# Mutations in a minibinder against a Herpetosiphon hydrolase

The target was a HAD-superfamily hydrolase (subfamily IA, variant 3) from Herpetosiphon.

Target sequence: MTQAILFDWGGVFNPQHESLDGYRSIAQRYGHSAESLYALLYNGDEWRQARIGELTSQAYWSSMQQKLGVTGELANFMGELFAGEQLNQQMIRIAQVLHRRYRTGLLSNALDDLETILERWQVANLFDVVINSARVGVAKPNPHAFELAVAALGVQIRDIIFIDDKLRNVLAARAFGLPTVHFTTTTALIDELGTLGVLKPHERAMLREEL

Starting binder sequence: MPDVKKGLDPEDKRIFKRAARWWGLLIDKPGARRYRRFMRLARRLLRRAKRKGNREAEKFLRQLMRYARDYYRKR

Predicted starting complex, target first:
Amino acid sequence: MTQAILFDWGGVFNPQHESLDGYRSIAQRYGHSAESLYALLYNGDEWRQARIGELTSQAYWSSMQQKLGVTGELANFMGELFAGEQLNQQMIRIAQVLHRRYRTGLLSNALDDLETILERWQVANLFDVVINSARVGVAKPNPHAFELAVAALGVQIRDIIFIDDKLRNVLAARAFGLPTVHFTTTTALIDELGTLGVLKPHERAMLREEL
Amino acid sequence: MPDVKKGLDPEDKRIFKRAARWWGLLIDKPGARRYRRFMRLARRLLRRAKRKGNREAEKFLRQLMRYARDYYRKR
């Protein structure tokens, strides 16, 4: 019987973070394609170091600012880069419904500022535990990341539903033995959680109506 | 929801654990050695799944190997 829900952050609650289309406008302003900006930010050695705590978020973003040739205060650069960011409100409501009945956790490949970001968005209270790769020194899809999250939730692995949009993490979690839903849309998630008996029929109906 | 561990004996589970570790290494920083190490373990598991008639494990392993191949080639 399900006792806990474990969420990814990026691409689930913050869809623009993982979208090439979300970078297209700002990339053009910096003289990049969306693809080249994304690769600069997330496919390099500094990203890999920062997401396991070997580089601070401040040092990481300062380096990205320098590589993009953007002058001025770091805060202004970061404000510009993330100006259009909005959370998936439907996902927030789903998490609120689940948090009433289940222990909840967040397992995120993130930088050392994740917890501050969660407080700024006023969503930190949705999660009983947060496993931040920058704090624990290990990132998905490393099996140890899942091991730490399961231990922090304090329930049996078979009683956890993990939700992540990245197939590489979905496959790794399943191989680890962690029941996993591959996130695509909130509509699909609501339907699958209803099929799994995680959402009650009236919860499913209510969440679908709010769409 | 697929149960990829259904029908695995203890040796299968040990190989899976090693494969999962190399999967993590490959995803973190693609390279020929990491790719070969992962694929060697995955192929071993696939052969074992075929011999046992474990079609669910076979399908999962084929999906995993296909992903690894595509991921490595793009990097």

None of these binders was made or assayed; all structures and binding effects were computed.

## Round 1: A to L at position 20

Grafting this mutation onto the starting design improved its predicted grip. In the binder's first helix, A20 had only grazed target P143, whereas leucine lay against P143, A172, A175 and F176, probably filling a hydrophobic hollow. The variant became the baseline, the best design so far.

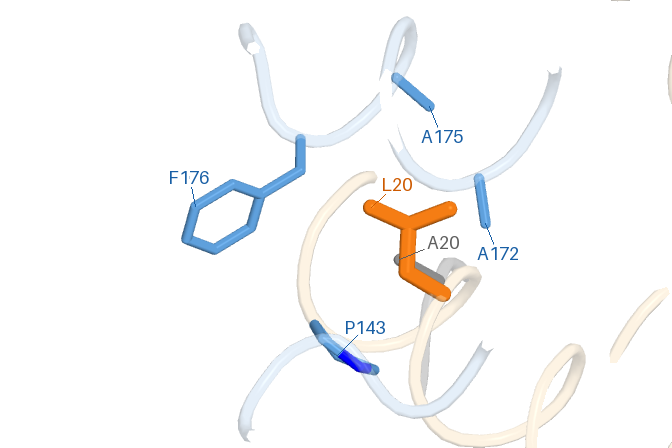
A to L at position 20, with the old side chain gray, the new one orange, and target P143, A172, A175 and F176 blue. Each close-up shows one of several predicted models, with close polar atoms joined by dashes; only those that persist from model to model count as bonds in the text.

## Round 2: K to R at position 29

With arginine in place, predicted binding was about the same as for the baseline. The binder's loop lysine had brushed target D45 and R48. Arginine formed a salt bridge with D45 but sat near the positive R48, so attraction and repulsion may have cancelled. Lysine stayed.

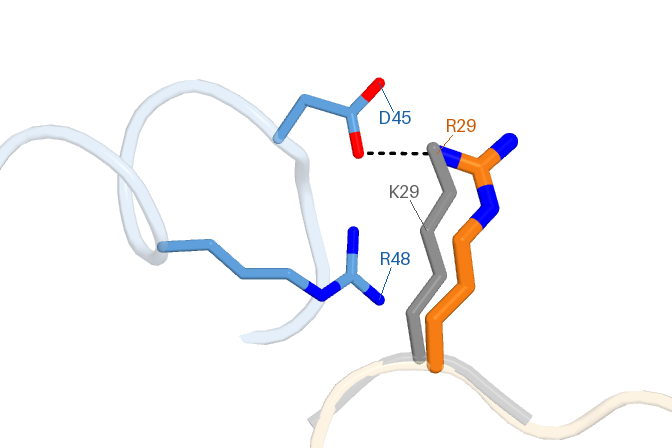
K to R at position 29, beside target D45 and R48.

## Round 3: F to I at position 16

Of the baseline and this variant, the better predicted binder was the baseline, by far. Binder F16, in the first helix, had rested on target A175; with isoleucine, the binder could not be placed reliably. A shorter side chain branched near the backbone may fit this helical site poorly.

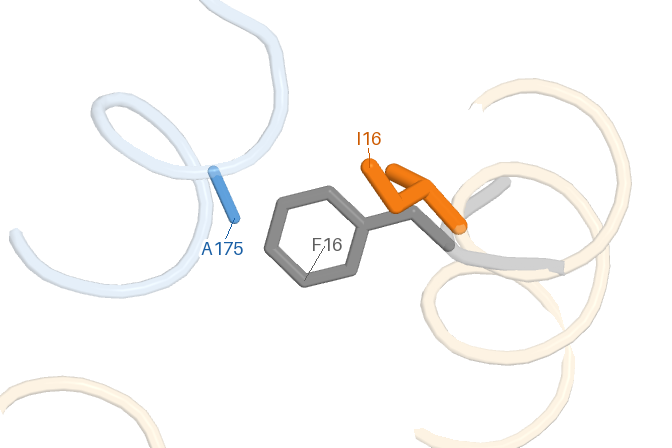
F to I at position 16, overlaid on the baseline pose near target A175.

## Round 4: G to T at position 31

The model indicated greatly improved binding, and threonine joined the baseline. Neither residue at this binder loop position touched the target consistently, so contacts did not explain the gain. Replacing a flexible glycine might have steadied the loop.

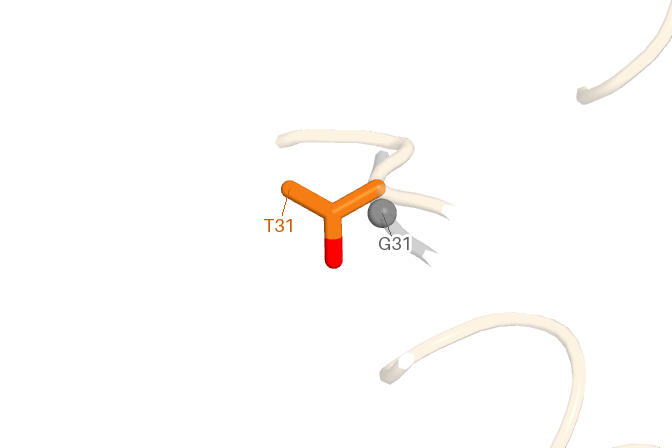
G to T at position 31, with no target residue near enough to draw.

## Round 5: D to F at position 28

What this mutation did to predicted binding was weaken it severely. Binder D28, ending the first helix, had made a salt bridge with target R51, plus packing and a backbone hydrogen bond with R48. Phenylalanine instead met target R103, D128 and V129 as the binder shifted, and binder V4 and L20 lost contacts. The charge pair had probably helped position the binder.

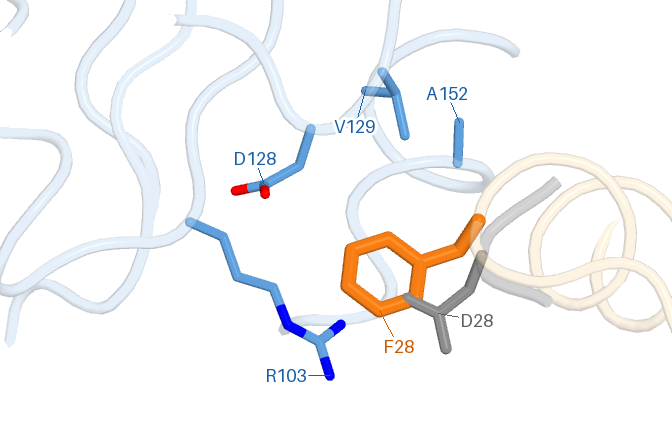
D to F at position 28, with the old binder overlaid on the new pose near target R103, D128 and V129.

## Round 6: F to W at position 16 and D to Q at position 28

Adding this pair to the baseline greatly loosened its modelled grip. Binder W16 still rested on target A175, but the neutral Q28 only skimmed target R48, R51 and I52, without a salt bridge. Binder K5, L20 and W23 each lost a contact too. This round alone could not separate the two mutations.

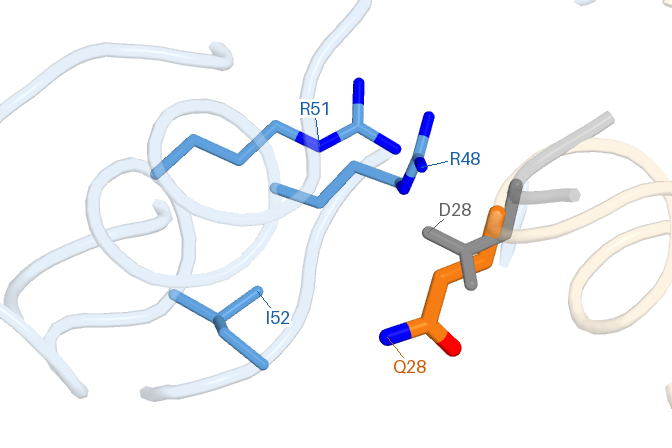
D to Q at position 28, beside target R48, R51 and I52.

## Round 7: D to Q at position 28

With only the glutamine in place, predicted binding was far weaker than for the baseline, and no dependable complex emerged. This mutation could therefore account for the previous result, leaving tryptophan's effect unknown. Glutamine is polar but uncharged, which suggested that target R51 called for a negative partner.

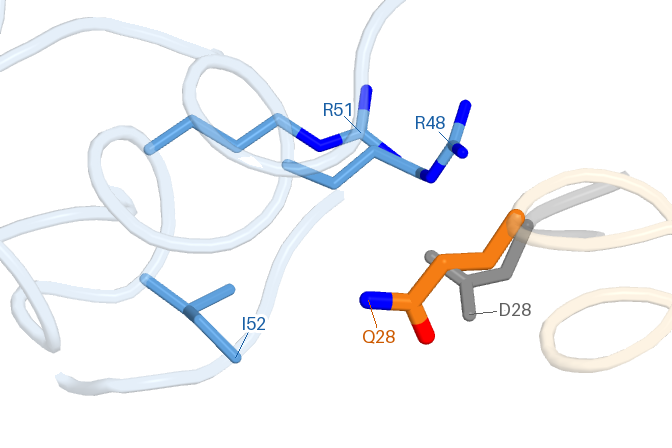
The single mutation D to Q at position 28, with target R48, R51 and I52.

## Round 8: F to W at position 60 and Q to V at position 63

Between the baseline and this variant, the prediction strongly favored the baseline. In the binder's third helix, F60 had covered target L171, R174 and A175, while Q63 had leaned on target L171. The variant's placement was uncertain. Tryptophan's bulk or valine's low helix propensity could have been responsible.

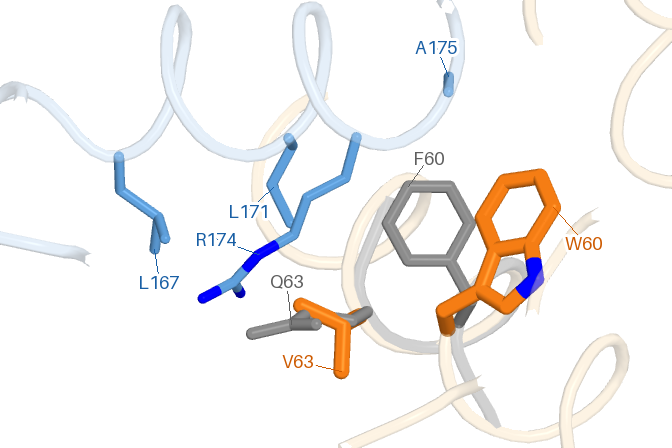
F to W at position 60 and Q to V at position 63, overlaid on the baseline pose near target L167, L171, R174 and A175.

## Round 9: Y to L at position 67

Modelling showed badly impaired binding. Binder Y67, in the third helix, had spanned target L167, R168 and L171; leucine reached only the first two. Binder W23 also parted from target L171, and binder F60 from target R174. A broad aromatic ring seemed to support the surrounding packing.

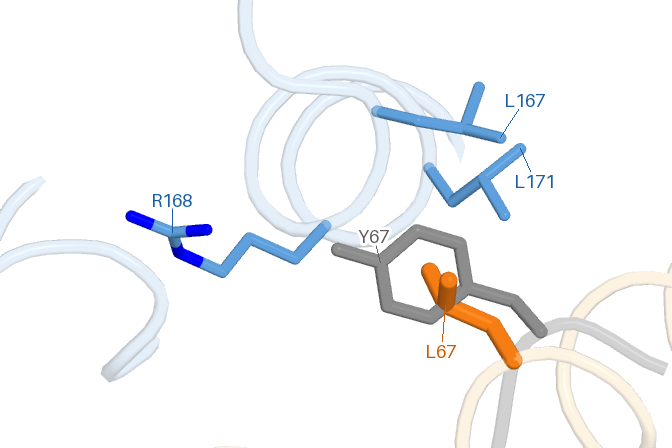
Y to L at position 67, beside target L167, R168 and L171.

## Round 10: W to E at position 23 and Y to K at position 67

The effect of this pair was to weaken predicted binding sharply, leaving no trustworthy pose. Binder W23, in the first helix, had contacted target P141, R168, L171 and A172 and hydrogen-bonded to the R168 backbone. Exchanging both it and binder Y67 for charged residues probably removed much of the nonpolar cover over target L171.

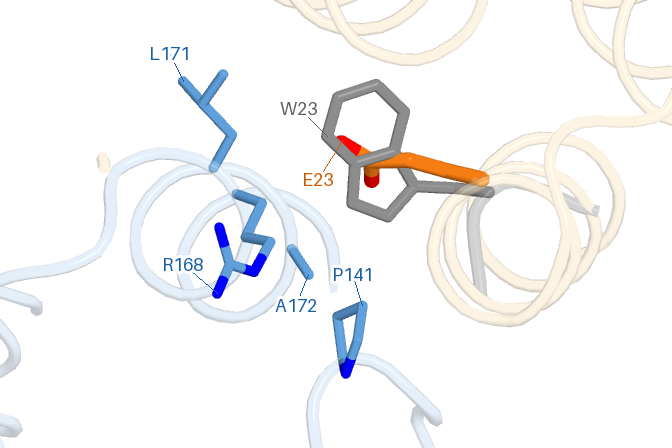
W to E at position 23, overlaid on the baseline pose near target P141, R168, L171 and A172.

## Round 11: K to N at position 29 and Q to Y at position 63

Grafting both onto the baseline loosened its predicted grip drastically, and the binding geometry was unresolved. In this baseline, binder K29 formed a salt bridge with target D45, which asparagine could not supply. Tyrosine might also have crowded target L171, where binder Q63 had fitted. Neither cause was isolated.

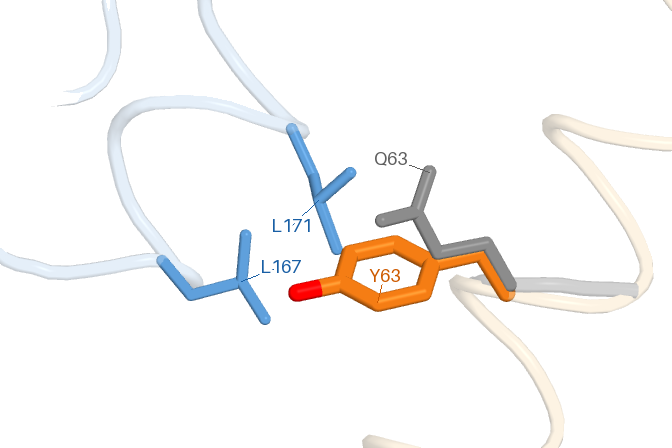
Q to Y at position 63, overlaid on the baseline pose near target L167 and L171.

## Round 12: F to M at position 16 and K to R at position 29

With these mutations in place, computed binding was stronger than for the baseline, and both were carried forward. Binder M16 kept the contact with target A175, and binder R29 kept the salt bridge with target D45, still near R48. Binder K5 lost its hydrogen bond to the backbone of target F176, so the contacts offered no clear explanation. Flexible methionine may have fitted better, but arginine had been tried alone only on an earlier baseline, and the credit belonged to the pair.

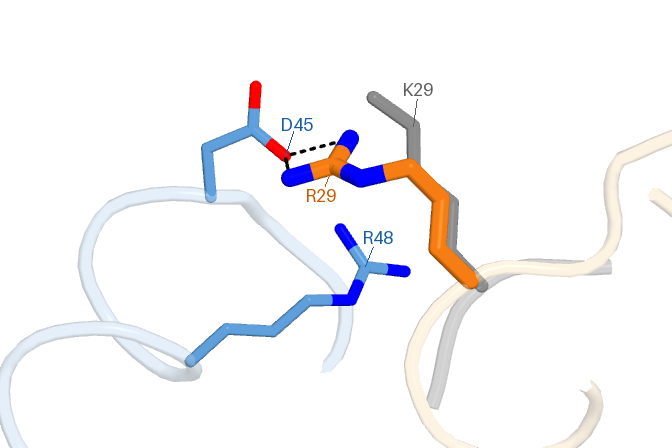
K to R at position 29, with target D45 and R48.

## Round 13: K to R at position 5 and Q to R at position 63

Of the two designs, the baseline was much the better predicted binder; the variant could not be positioned with confidence. Binder K5, in a loop, had only brushed target A175, F176 and G177, whereas binder Q63 had lain against target L171. A positive charge beside that leucine, on an arginine-bearing target helix, was a plausible but unproven cause.

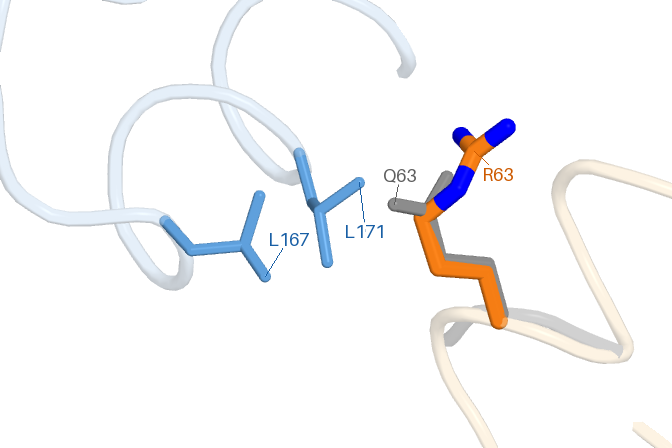
Q to R at position 63, overlaid on the baseline pose near target L167 and L171.

## Round 14: W to F at position 23 and G to I at position 24

The model reported impaired binding. Binder F23, lacking tryptophan's ring NH, lost the backbone hydrogen bond and touched only target R168. Its helix neighbor I24 settled against target P141, N142 and P143, where glycine had made little contact. However, binder I27 lost target R168, and binder D28 lost its bonds to target R48 and R51. The added packing apparently did not repay these losses.

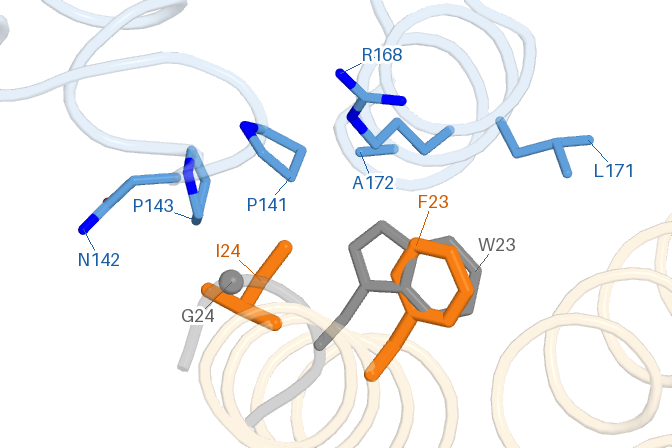
W to F at position 23 and G to I at position 24, near target P141, N142, P143, R168 and L171.

## Round 15: F to V at position 60 and Y to W at position 67

What this pair did to predicted binding was weaken it. Binder W67 retained tyrosine's partners, but the smaller V60 held target R174 and A175 without reaching L171. Binder V4 and K5 gained contacts, while W23 and I27 lost target L171 and P141, respectively. Thinner packing around target L171 may have outweighed the gains.

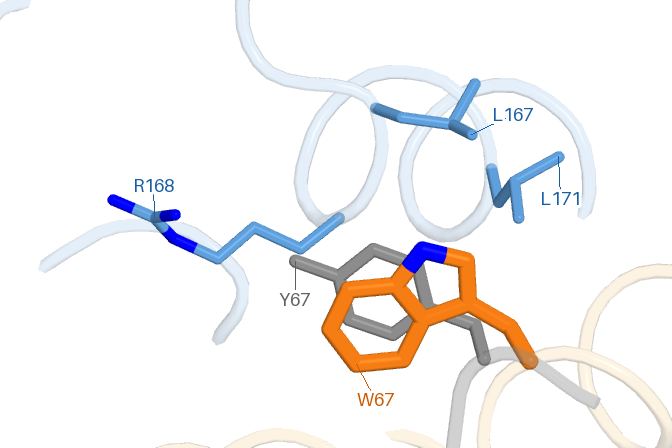
Y to W at position 67, beside target L167, R168 and L171.

## Round 16: W to T at position 23 and G to L at position 24

Introducing these mutations greatly loosened the baseline's predicted grip. The binder adopted a different pose, with its T23 on target L171 and A175 and its L24 on target P143. Tryptophan's hydrogen bond and its packing against target P141 and R168 were gone. It probably helped orient the binder, although it was never mutated alone.

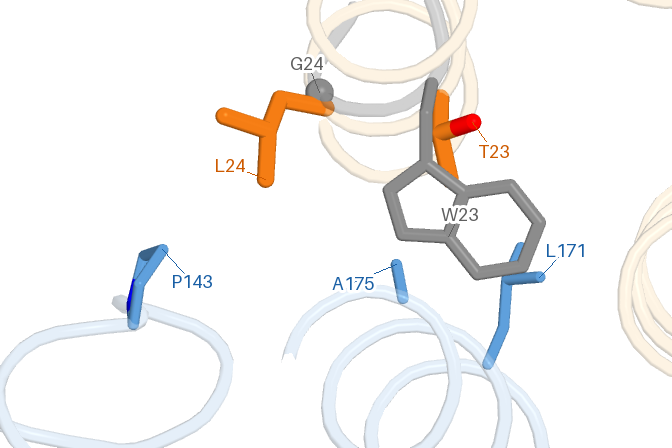
W to T at position 23 and G to L at position 24, with the old binder overlaid on the new pose near target P143, L171 and A175.

## The final design and what the predictions favor

The best design came from round 12 and was predicted to bind far better than the start. It carried A to L at position 20, G to T at position 31, F to M at position 16 and K to R at position 29.

Final binder sequence: MPDVKKGLDPEDKRIMKRALRWWGLLIDRPTARRYRRFMRLARRLLRRAKRKGNREAEKFLRQLMRYARDYYRKR

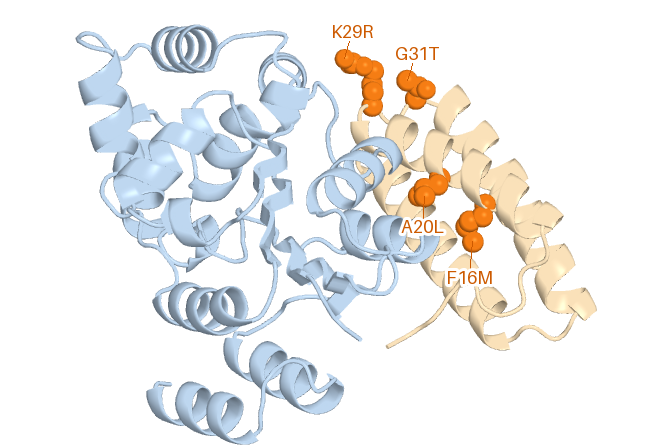
The final complex, with the target pale blue, the binder pale orange and side chains differing from the start as orange spheres.

The predictions favor nonpolar cover over the target helix from L167 to F176 and the nearby P141 and P143. On the binder, that means leucine at 20, a long side chain such as methionine at 16, tryptophan with its hydrogen bond at 23, and aromatic F60 and Y67 flanking Q63 and L64 around target L171. At the charged edge, they favor binder aspartate at 28 for target R51 and a positive residue at 29 for target D45, with threonine over glycine at loop position 31.

They disfavor neutralizing binder position 28, isoleucine at 16 and leucine at 67. Replacing binder W23, F60 or Q63 also appears best avoided, although that evidence came only from paired mutations.